Engineer: A tyrosine on a target helix, with both contacting helices of the binder gathered around it, is the landmark of this site. The target is FliS, a flagellar secretion chaperone from Panacagrimonas, and the binder is a 72-residue minibinder.

Target sequence: MGAMIRMQALRQYQHSSVDCVTASASPHQLIAMLLEGALDRIAQARGAARNGDRASRLKNVASSIAILEYLNLSLDRGAGGLSERLAALYDFCLRHLAQANAADDADMLDDVADVLRPIKQAWDEMPRGPGMR

Starting design: NDWLDILLSLLNAGIARFGSSEELERIKKQIEELKEKEDDISDEEFDKRFNEIMSEMKKVIMKVIDEHAEEQ

Predicted complex (target, then binder):
């Protein structure tokens, strides 16, 4: 169950407690922004690749790589095996983004999106307290 | 469970990945100052300052990411 493991791994960014997350602002929002940002840039790179726009493709892949590296560095390594599994998923994505650039292979961008999209969906659906919908 | 500690961890990861900048160091100092004052201010004032830090951090982090990507 790849989706179950990914959902469990996302909780590693909040391992101490998830019971009382305020609606106004929280570190949860920063992670949500980064995940959405990575997916947006991957989608733009995929479109650029199909349109033959190499400059836009390379820029958007580089941005996605930077976001995923940041997410990977932000993981709490002391949280246990779920954190290690999420790190492995980010590492998979980073390798595929690098190969997508090197080989001009837009299909590898689809593979990355397929891994990240369930992670973002699970993150968006996590309980956060009042104001979260 | 301390959101300021989580936010400091995220900020320090950003500095490690993208390098320090005047903007990132300013945000770090704001988080550290809020952490020192949290027991001395109201929950309302804490939330106000936390929201301001979060808003600035979102803007600066994405700016730094895009600038770093352009240099690659």
């Amino acid at each position: 169950m790849g989706a179950m493991i990914r959902m469990q791994a996302l909780r590693q960014y909040q391992h101490s407690s998830v019971d009382c997350v305020t609606a106004s602002a929280s570190p949860h929002q920063l992670i949500a922004m980064l995940l959405e940002g990575a997916l947006d840039r991957i989608a733009q790179a995929r479109g650029a690749a199909r349109n033959g726009d190499r400059a836009s493709r390379l820029k958007n892949v580089a941005s996605s790589i930077a976001i995923l590296e940041y997410l990977n560095l932000s993981l709490d390594r002391g949280a246990g095996g779920l954190s290690e599994r999420l790190a492995a998923l980010y590492d998979f994505c980073l390798r595929h983004l690098a190969q997508a650039n090197a080989a001009d292979d837009a299909d590898m961008l689809d593979d990355v999106a397929d891994v990240l999209r369930p992670i973002k969906q699970a993150w968006d659906e996590m309980p956060r307290g009042p104001g979260m919908r | 469970n301390d959101w300021l500690d989580i936010l400091l961890s995220l900020l320090n990861a950003g500095i490690a990945r993208f390098g320090s900048s005047e903007e990132l160091e300013r945000i770090k100092k704001q988080i550290e100052e809020l952490k020192e004052k949290e027991d001395d201010i109201s929950d309302e004032e804490f939330d106000k300052r936390f929201n301001e830090i979060m808003s600035e951090m979102k803007k600066v982090i994405m700016k730094v990411i895009d600038e770093h990507a352009e240099e690659q």

How do the two meet?

Analyst: Every structure and every outcome here is computed, not measured. The tyrosine is target Tyr70, contacted by binder Leu10, Ala13 and Phe18 from helix 1 and Ile61 from helix 3. Binder helix 3 runs from the target loop at Ala25 and Ser26, past target Met33 and Ile67, to salt bridges with target Arg41 and Lys59. Each substitution is made in the binder and compared with the working design, the best so far.

Engineer: How would you characterise the impact of Phe18Tyr/Ile61Val/Ile65Met on the bound state?

Analyst: It is predicted to be greatly destabilised, so the starting design stays. Binder Phe18 and Ile61 both rest on target Tyr70, and Ile65 on target Ile67. The variant alters this hydrophobic cluster from both helices and has no reliable pose, so no single substitution can be blamed.

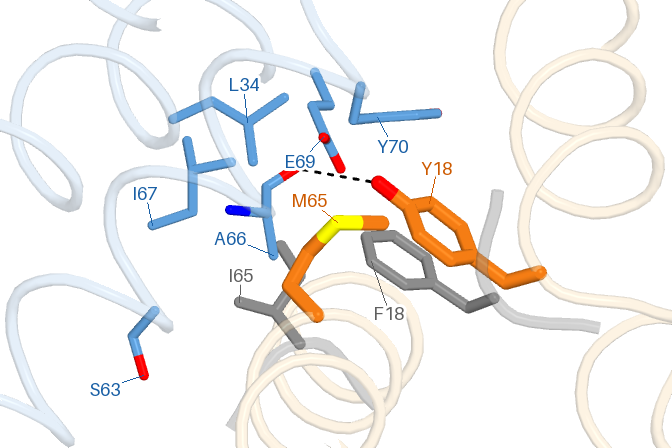
Ile65Met and Phe18Tyr near target Ile67 and Tyr70, with old side chains gray, new ones orange and target residues blue. Dashes in these pictures mark polar contacts in a single prediction; some don't hold up in repeat predictions, and the text doesn't count them.

Engineer: Does Leu11Arg/Ile65Pro show enhanced affinity over the working design?

Analyst: No, predicted affinity is sharply diminished. Binder Leu11, in helix 1, only grazes target Tyr70, while Ile65 lies against target Ile67. No dependable pose emerges. Proline may disrupt helix 3, but the added arginine could also contribute.

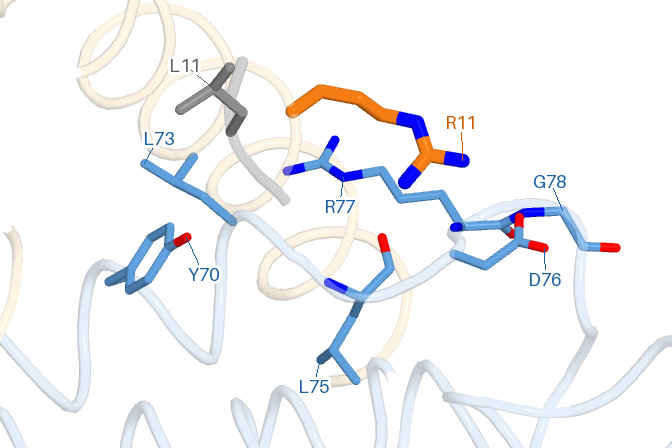
Leu11Arg, laid onto the earlier pose, near target Tyr70 and Leu73.

Engineer: Estimate whether Trp3Asn improves, impairs or maintains binding.

Analyst: It likely improves binding, and becomes the working design. Binder Trp3, early in helix 1, covers target Ser26 and Pro27, whereas asparagine touches only Pro27. Elsewhere, binder Leu10 leaves target Ser74, while binder Asp43 gains a salt bridge to target Arg133 and binder Phe46 settles against that arginine. A small polar residue may suit this edge better, though the contacts don't establish why.

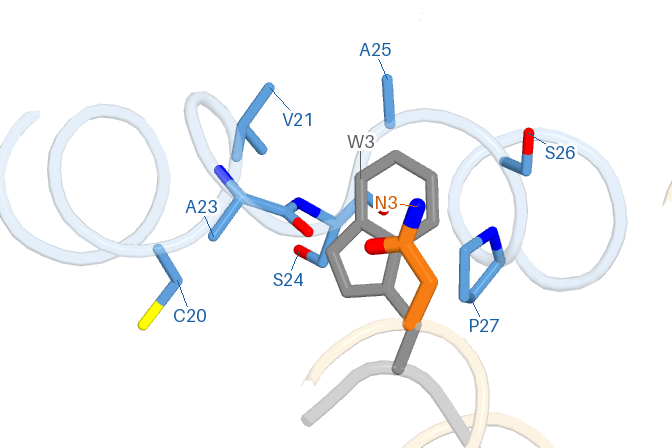
Trp3Asn beside target Ser26 and Pro27.

Engineer: How does Ile65Trp compare with the working design in affinity?

Analyst: It falls far short in the prediction. Isoleucine at this helix 3 position meets target Ile67, and tryptophan reaches target Leu34 and Tyr70 as well. The extra contact brings no benefit, perhaps because the space suits isoleucine's compact, branched shape.

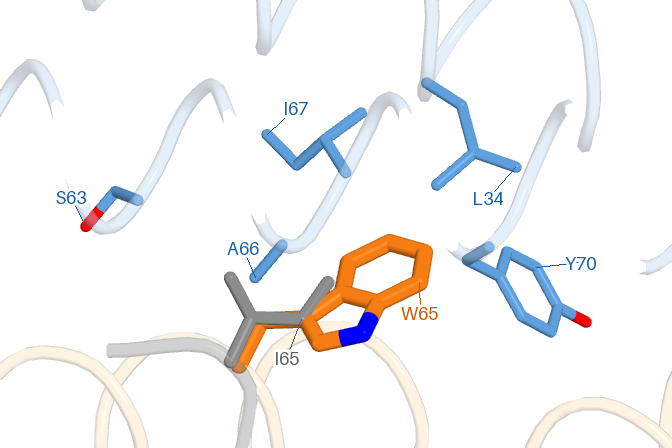
Ile65Trp among target Leu34, Ile67 and Tyr70.

Engineer: Would you expect Met54Tyr to destabilise the complex?

Analyst: Yes, it is likely destabilised by a wide margin. Binder Met54, in helix 3, lies on target Ser26 and Pro27. Tyrosine moves to target Ala25 and Leu30, hydrogen bonding to the Leu30 backbone, while the binder's contacts with target Ile31 and Arg133 disappear. Accommodating a polar hydroxyl here may cost more than the bond returns.

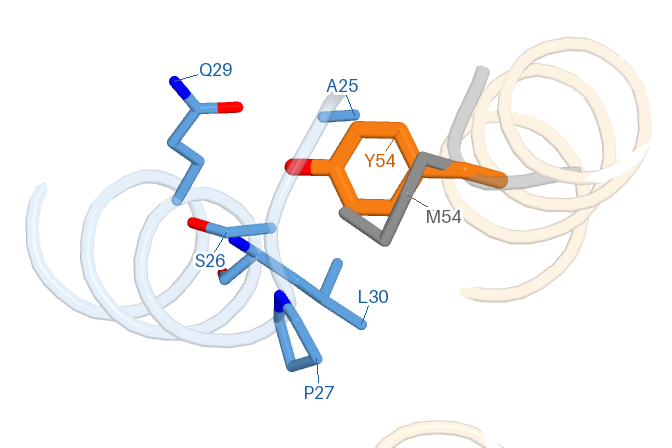
Met54Tyr near target Ala25, Ser26 and Leu30.

Engineer: Predict the direction in which Asn3Tyr/Met54Asp/Ile61Tyr shifts affinity.

Analyst: Steeply downward, by prediction. Binder Asn3 and Met54 sit by target Pro27, and Ile61 by target Tyr70, but the variant cannot be placed with confidence. Burying aspartate's charge is one plausible cost and crowding from the tyrosines is another.

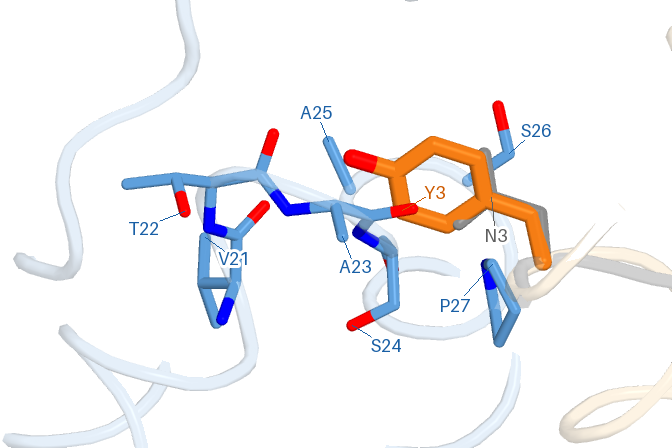
Asn3Tyr, laid onto the earlier pose, near target Ser26 and Pro27.

Engineer: What does Ala13Phe/Gly14Met/Ser42Val do to the bound state?

Analyst: It is strongly destabilised in the model. Binder Ala13 nestles against target Tyr70, Leu73 and Ser74, and phenylalanine trades Ser74 for Glu69. Binder Gly14 in helix 1 and Ser42 in a loop scarcely reach the target, and their replacements make no lasting contact. The pose shifts, and binder Leu10 loses its backbone hydrogen bond to target Tyr70. The added bulk may push helix 1 out of place.

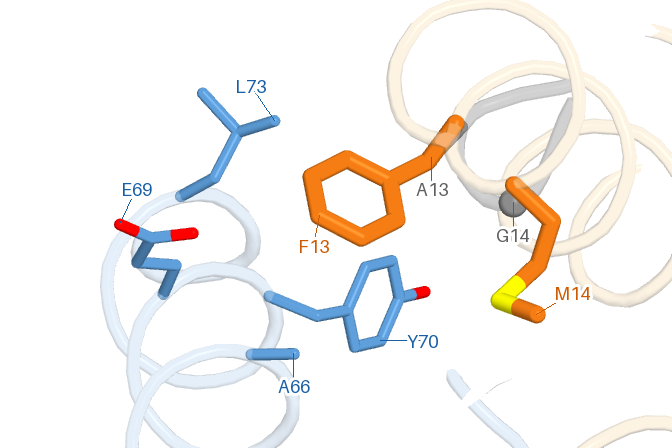
Ala13Phe and Gly14Met near target Glu69, Tyr70 and Leu73, with the old binder laid onto the new pose.

Engineer: Is affinity enhanced with Leu10Phe/Phe50Ala?

Analyst: No, predicted affinity is comparable, and the working design stands. Phenylalanine keeps binder Leu10's contacts with target Leu30 and Ile31 and its backbone bond to target Tyr70, and adds target Ser74. In helix 3, binder position 50 exchanges target Ser26 for Met132. Either both substitutions are tolerated or their effects cancel.

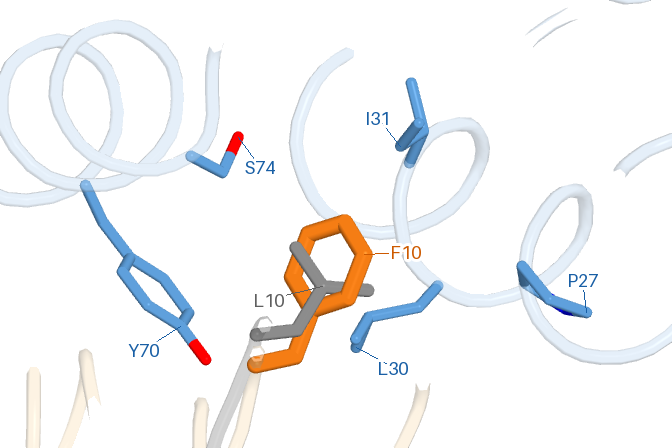
Leu10Phe among target Leu30, Ile31, Tyr70 and Ser74.

Engineer: Does Leu7Arg/Lys58Tyr improve, impair or maintain binding?

Analyst: It likely impairs binding severely. Binder Leu7, in helix 1, brushes target Pro27. Binder Lys58, in helix 3, hydrogen bonds to target Gln29 and lies along target Met33. A rigid ring could hardly copy that flexible chain, but with no trustworthy pose, the arginine remains a suspect too.

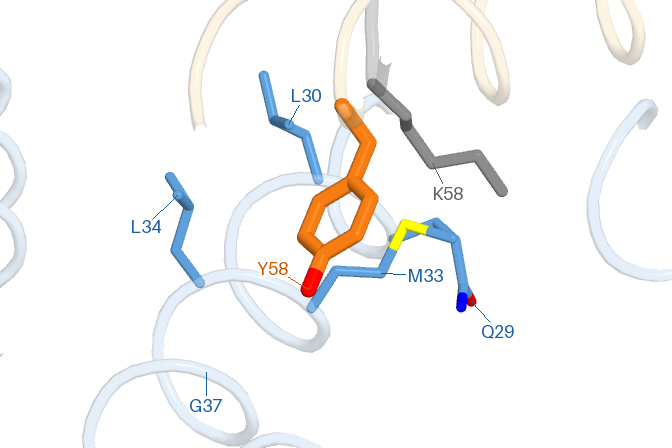
Lys58Tyr near target Gln29 and Met33.

Engineer: How does Asp43Gly measure up against the working design?

Analyst: Its predicted affinity matches closely, and aspartate stays. Glycine at this helix 3 position gives up the salt bridge to target Arg133 and offers nothing in its place. That arginine ends the target chain and may be mobile, which could explain why the bridge seems dispensable.

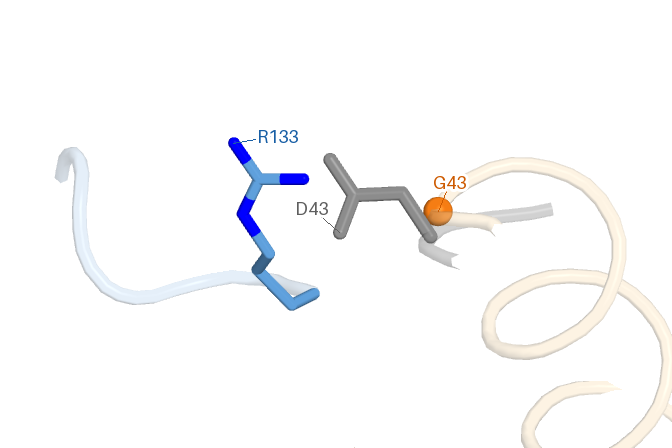
Asp43Gly and target Arg133.

Engineer: Would Leu10Ala/Phe46Val/Lys58Leu destabilise the complex?

Analyst: Yes, it is likely much less stable. Alanine keeps the backbone bond to target Tyr70 but loses leucine's packing against target Leu30 and Ile31. Binder Val46 lets go of target Arg133. Binder Leu58 touches target Leu30, Met33 and Leu34 but cannot hydrogen bond to Gln29. The pose moves, and the lost hydrophobic packing and the lost lysine are both plausible causes.

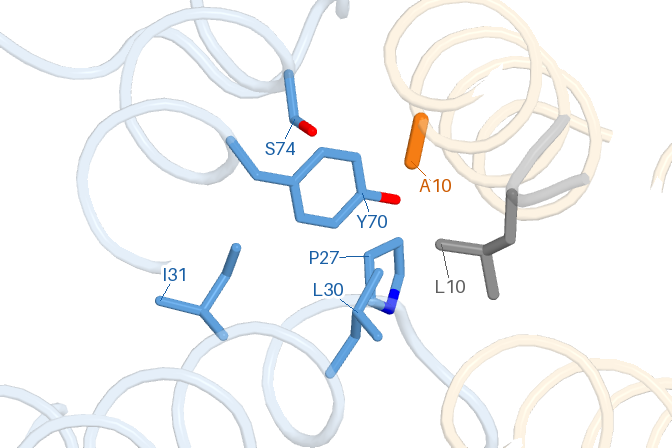
Leu10Ala near target Leu30, Ile31 and Tyr70.

Engineer: Which way does Ser9Tyr/Arg17Lys shift affinity?

Analyst: Upward; affinity likely rises, and this becomes the working design. Both positions are in helix 1. Binder Ser9 has no stable contact, whereas tyrosine reaches target Ser74. Lysine preserves arginine's packing and salt bridge with target Glu69. The ring's wider coverage is an attractive explanation, but neither substitution appears alone.

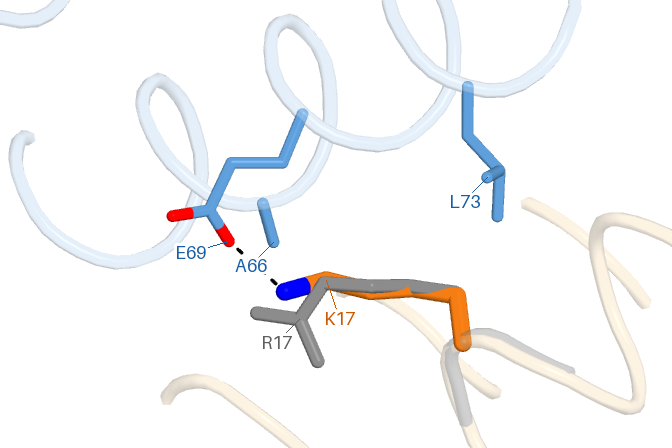
Arg17Lys near target Glu69 and Leu73, with the old binder laid onto the new pose.

Engineer: How is the bound state affected by Phe18Trp/Ile65Leu/His68Leu?

Analyst: It is predicted to be heavily destabilised. Binder Trp18 keeps target Tyr70 but swaps Ala66 for Glu69 and Leu73. Binder Leu65 spreads from target Ile67 onto Ala66 and Tyr70, and Leu68, further along helix 3, loses histidine's faint touch on target Ala66. Binder Tyr9 and Ala13 lose their contacts with target Ser74 and Tyr70, respectively. The cluster around that target tyrosine seems sensitive to shape, even when the replacements are hydrophobic.

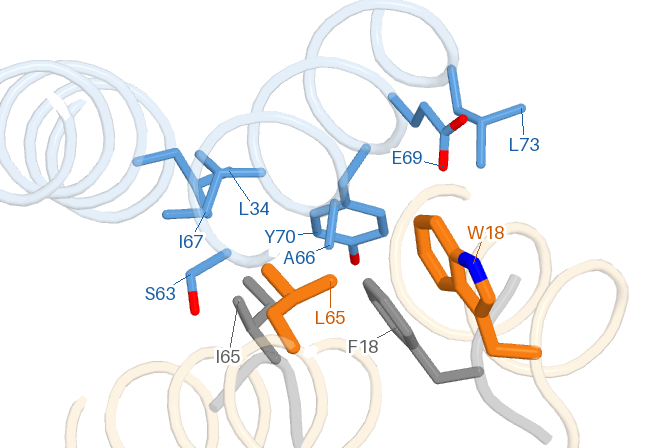
Ile65Leu and Phe18Trp around target Ala66, Ile67 and Tyr70.

Engineer: Does Asn1Ser/Met54Phe bind more tightly than the working design?

Analyst: No, it is modelled as comparable and is not carried forward. At the binder's N-terminus, serine keeps asparagine's contact with target Arg133 and adds a hydrogen bond to its backbone. Binder Phe54 extends from target Ser26 to Ala25, Gln29 and Leu30, though binder Phe50 and Met57 lose their contacts. The contrast with Met54Tyr suggests that the hydroxyl, more than the ring, is the difficulty there.

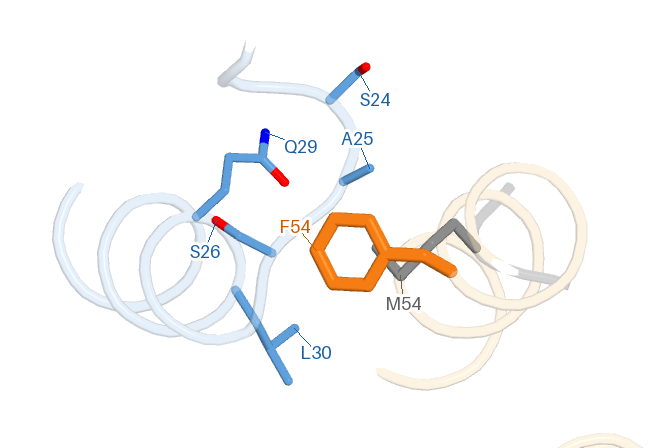
Met54Phe against target Ala25, Ser26, Gln29 and Leu30.

Engineer: What is your estimate for the effect of Lys58Val on binding?

Analyst: It likely impairs binding greatly. In the current pose, binder Lys58 lies on target Met33 without the earlier Gln29 hydrogen bond. Valine keeps Met33 and adds target Leu30, but binder Met62 loses Met33 and binder Ala13 loses target Tyr70. Lysine's long chain and charged tip may suit this spot, and valine is also a poorer helix former.

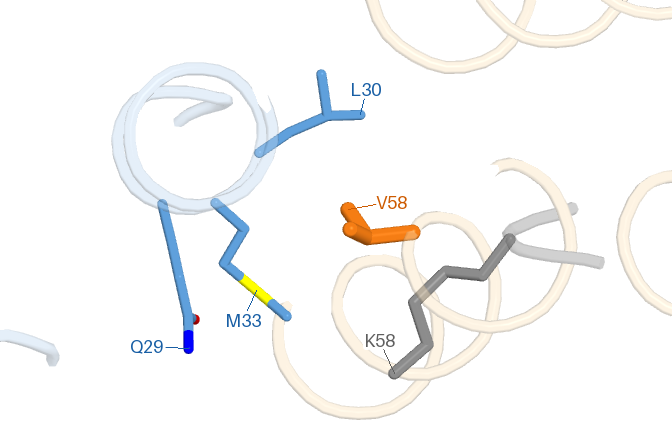
Lys58Val near target Leu30 and Met33.

Engineer: Where does Gln72Trp stand relative to the working design?

Analyst: It falls short in predicted affinity. Binder Gln72, in the C-terminal tail, hardly reaches target Ala62, and tryptophan packs against it. That added contact doesn't explain the decline.

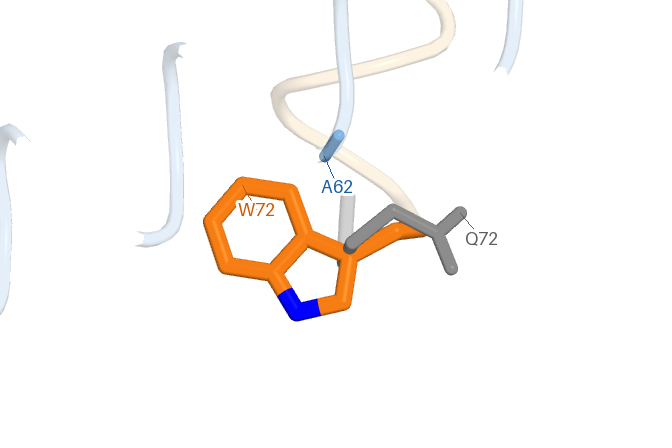
Gln72Trp beside target Ala62.

Engineer: Do you expect Met54Arg to make the complex less stable?

Analyst: Yes, likely far less stable. Arginine keeps methionine's contact with target Ser26, and also packs against and hydrogen bonds to target Gln29. As with tyrosine, a new hydrogen bond accompanies a worse result, which suggests that this position wants a nonpolar side chain.

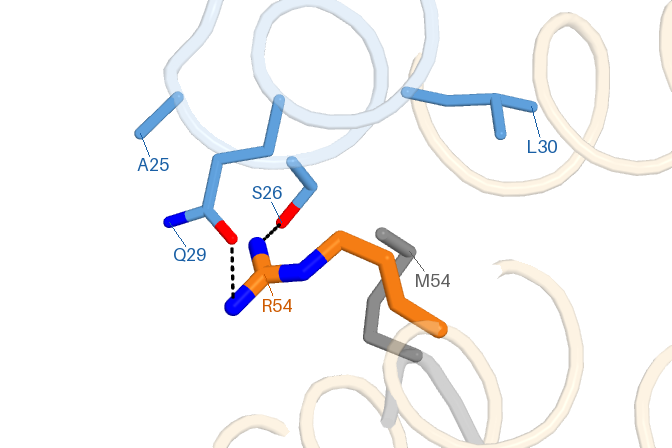
Met54Arg near target Ser26 and Gln29.

Engineer: In which direction does Ile61Val move affinity?

Analyst: Neither; affinity is likely unchanged, and isoleucine stays. Valine is one carbon smaller, but is still branched and hydrophobic and still meets target Tyr70. This suggests that the loss with Phe18Tyr/Ile61Val/Ile65Met owes more to the other substitutions or to the combination.

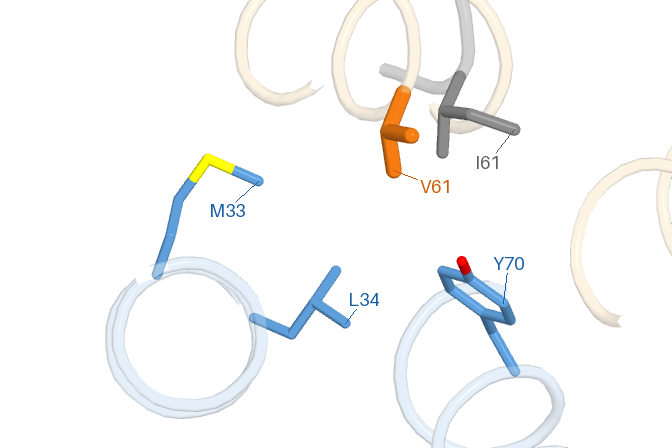
Ile61Val beside target Tyr70.

Engineer: How would you characterise the bound state with Ala13Ile/Phe50Tyr/Met54Phe?

Analyst: It is predicted to be stabilised, and the variant becomes the working design. Binder Ile13 keeps alanine's contacts with target Tyr70 and Leu73, using more hydrophobic surface. Binder Tyr50 moves from target Ser26 to Ala25 and hydrogen bonds to its backbone, while Phe54 again spans target Ala25, Ser26, Gln29 and Leu30. Binder Leu7 gains target Pro27 and binder Lys17 gains target Leu73, though binder Met57 loses target Leu30. Met54Phe brings no net gain alongside Asn1Ser, so its partners here probably matter, but their shares are unresolved.

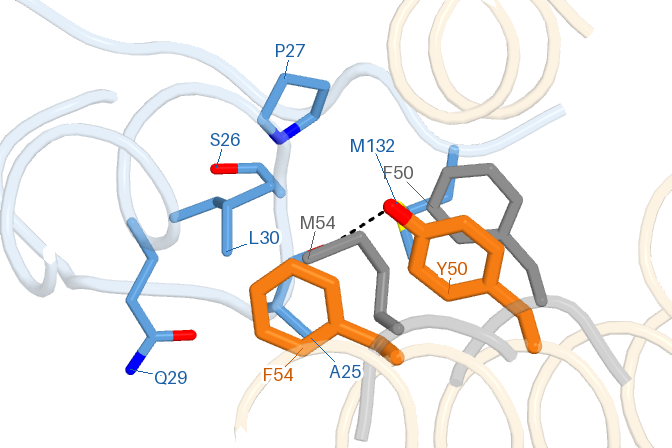
Met54Phe and Phe50Tyr near target Ala25, Ser26, Gln29 and Leu30.

Engineer: Which design is best overall?

Analyst: That one, which carries Trp3Asn/Ser9Tyr/Ala13Ile/Arg17Lys/Phe50Tyr/Met54Phe. It is predicted to bind far better than the starting design, with a confidently modelled interface.

Final design: NDNLDILLYLLNIGIAKFGSSEELERIKKQIEELKEKEDDISDEEFDKRYNEIFSEMKKVIMKVIDEHAEEQ

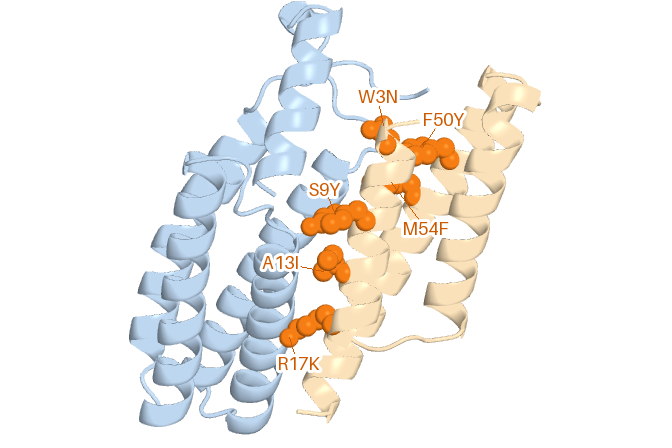
The whole final complex, with the target pale blue, the binder pale orange and side chains that differ from the start as orange spheres.

Engineer: What does this target want from a binder?

Analyst: The predictions favor a closely fitted hydrophobic center. Binder Ile13, Phe18 and Ile61 surround target Tyr70, with valine also tolerated at 61. Binder Leu10 covers target Leu30 and Ile31 and makes a backbone hydrogen bond to target Tyr70. Binder Ile65 sits on target Ile67, and Lys58 and Met62 on target Met33.

At the target's Ala25 to Leu30 stretch, they favor a nonpolar methionine or phenylalanine at binder 54 and a small asparagine at binder 3. The best design also uses binder Tyr50 and Tyr9 to hydrogen bond to the backbone of target Ala25 and Ser74, although neither is tried alone. Around the rim, binder Lys17, Asp66 and Glu70 pair with target Glu69, Arg41 and Lys59. Of those salt bridges, the last two are never varied.

The predictions disfavor polar or charged groups at binder 54 and tryptophan at binder 72. Every variant replacing binder Lys58 or Ile65 fares far worse, though only Lys58Val and Ile65Trp isolate those positions. A salt bridge to the target's terminal Arg133 appears to add little, and extra contacts alone are no guarantee of better predicted binding.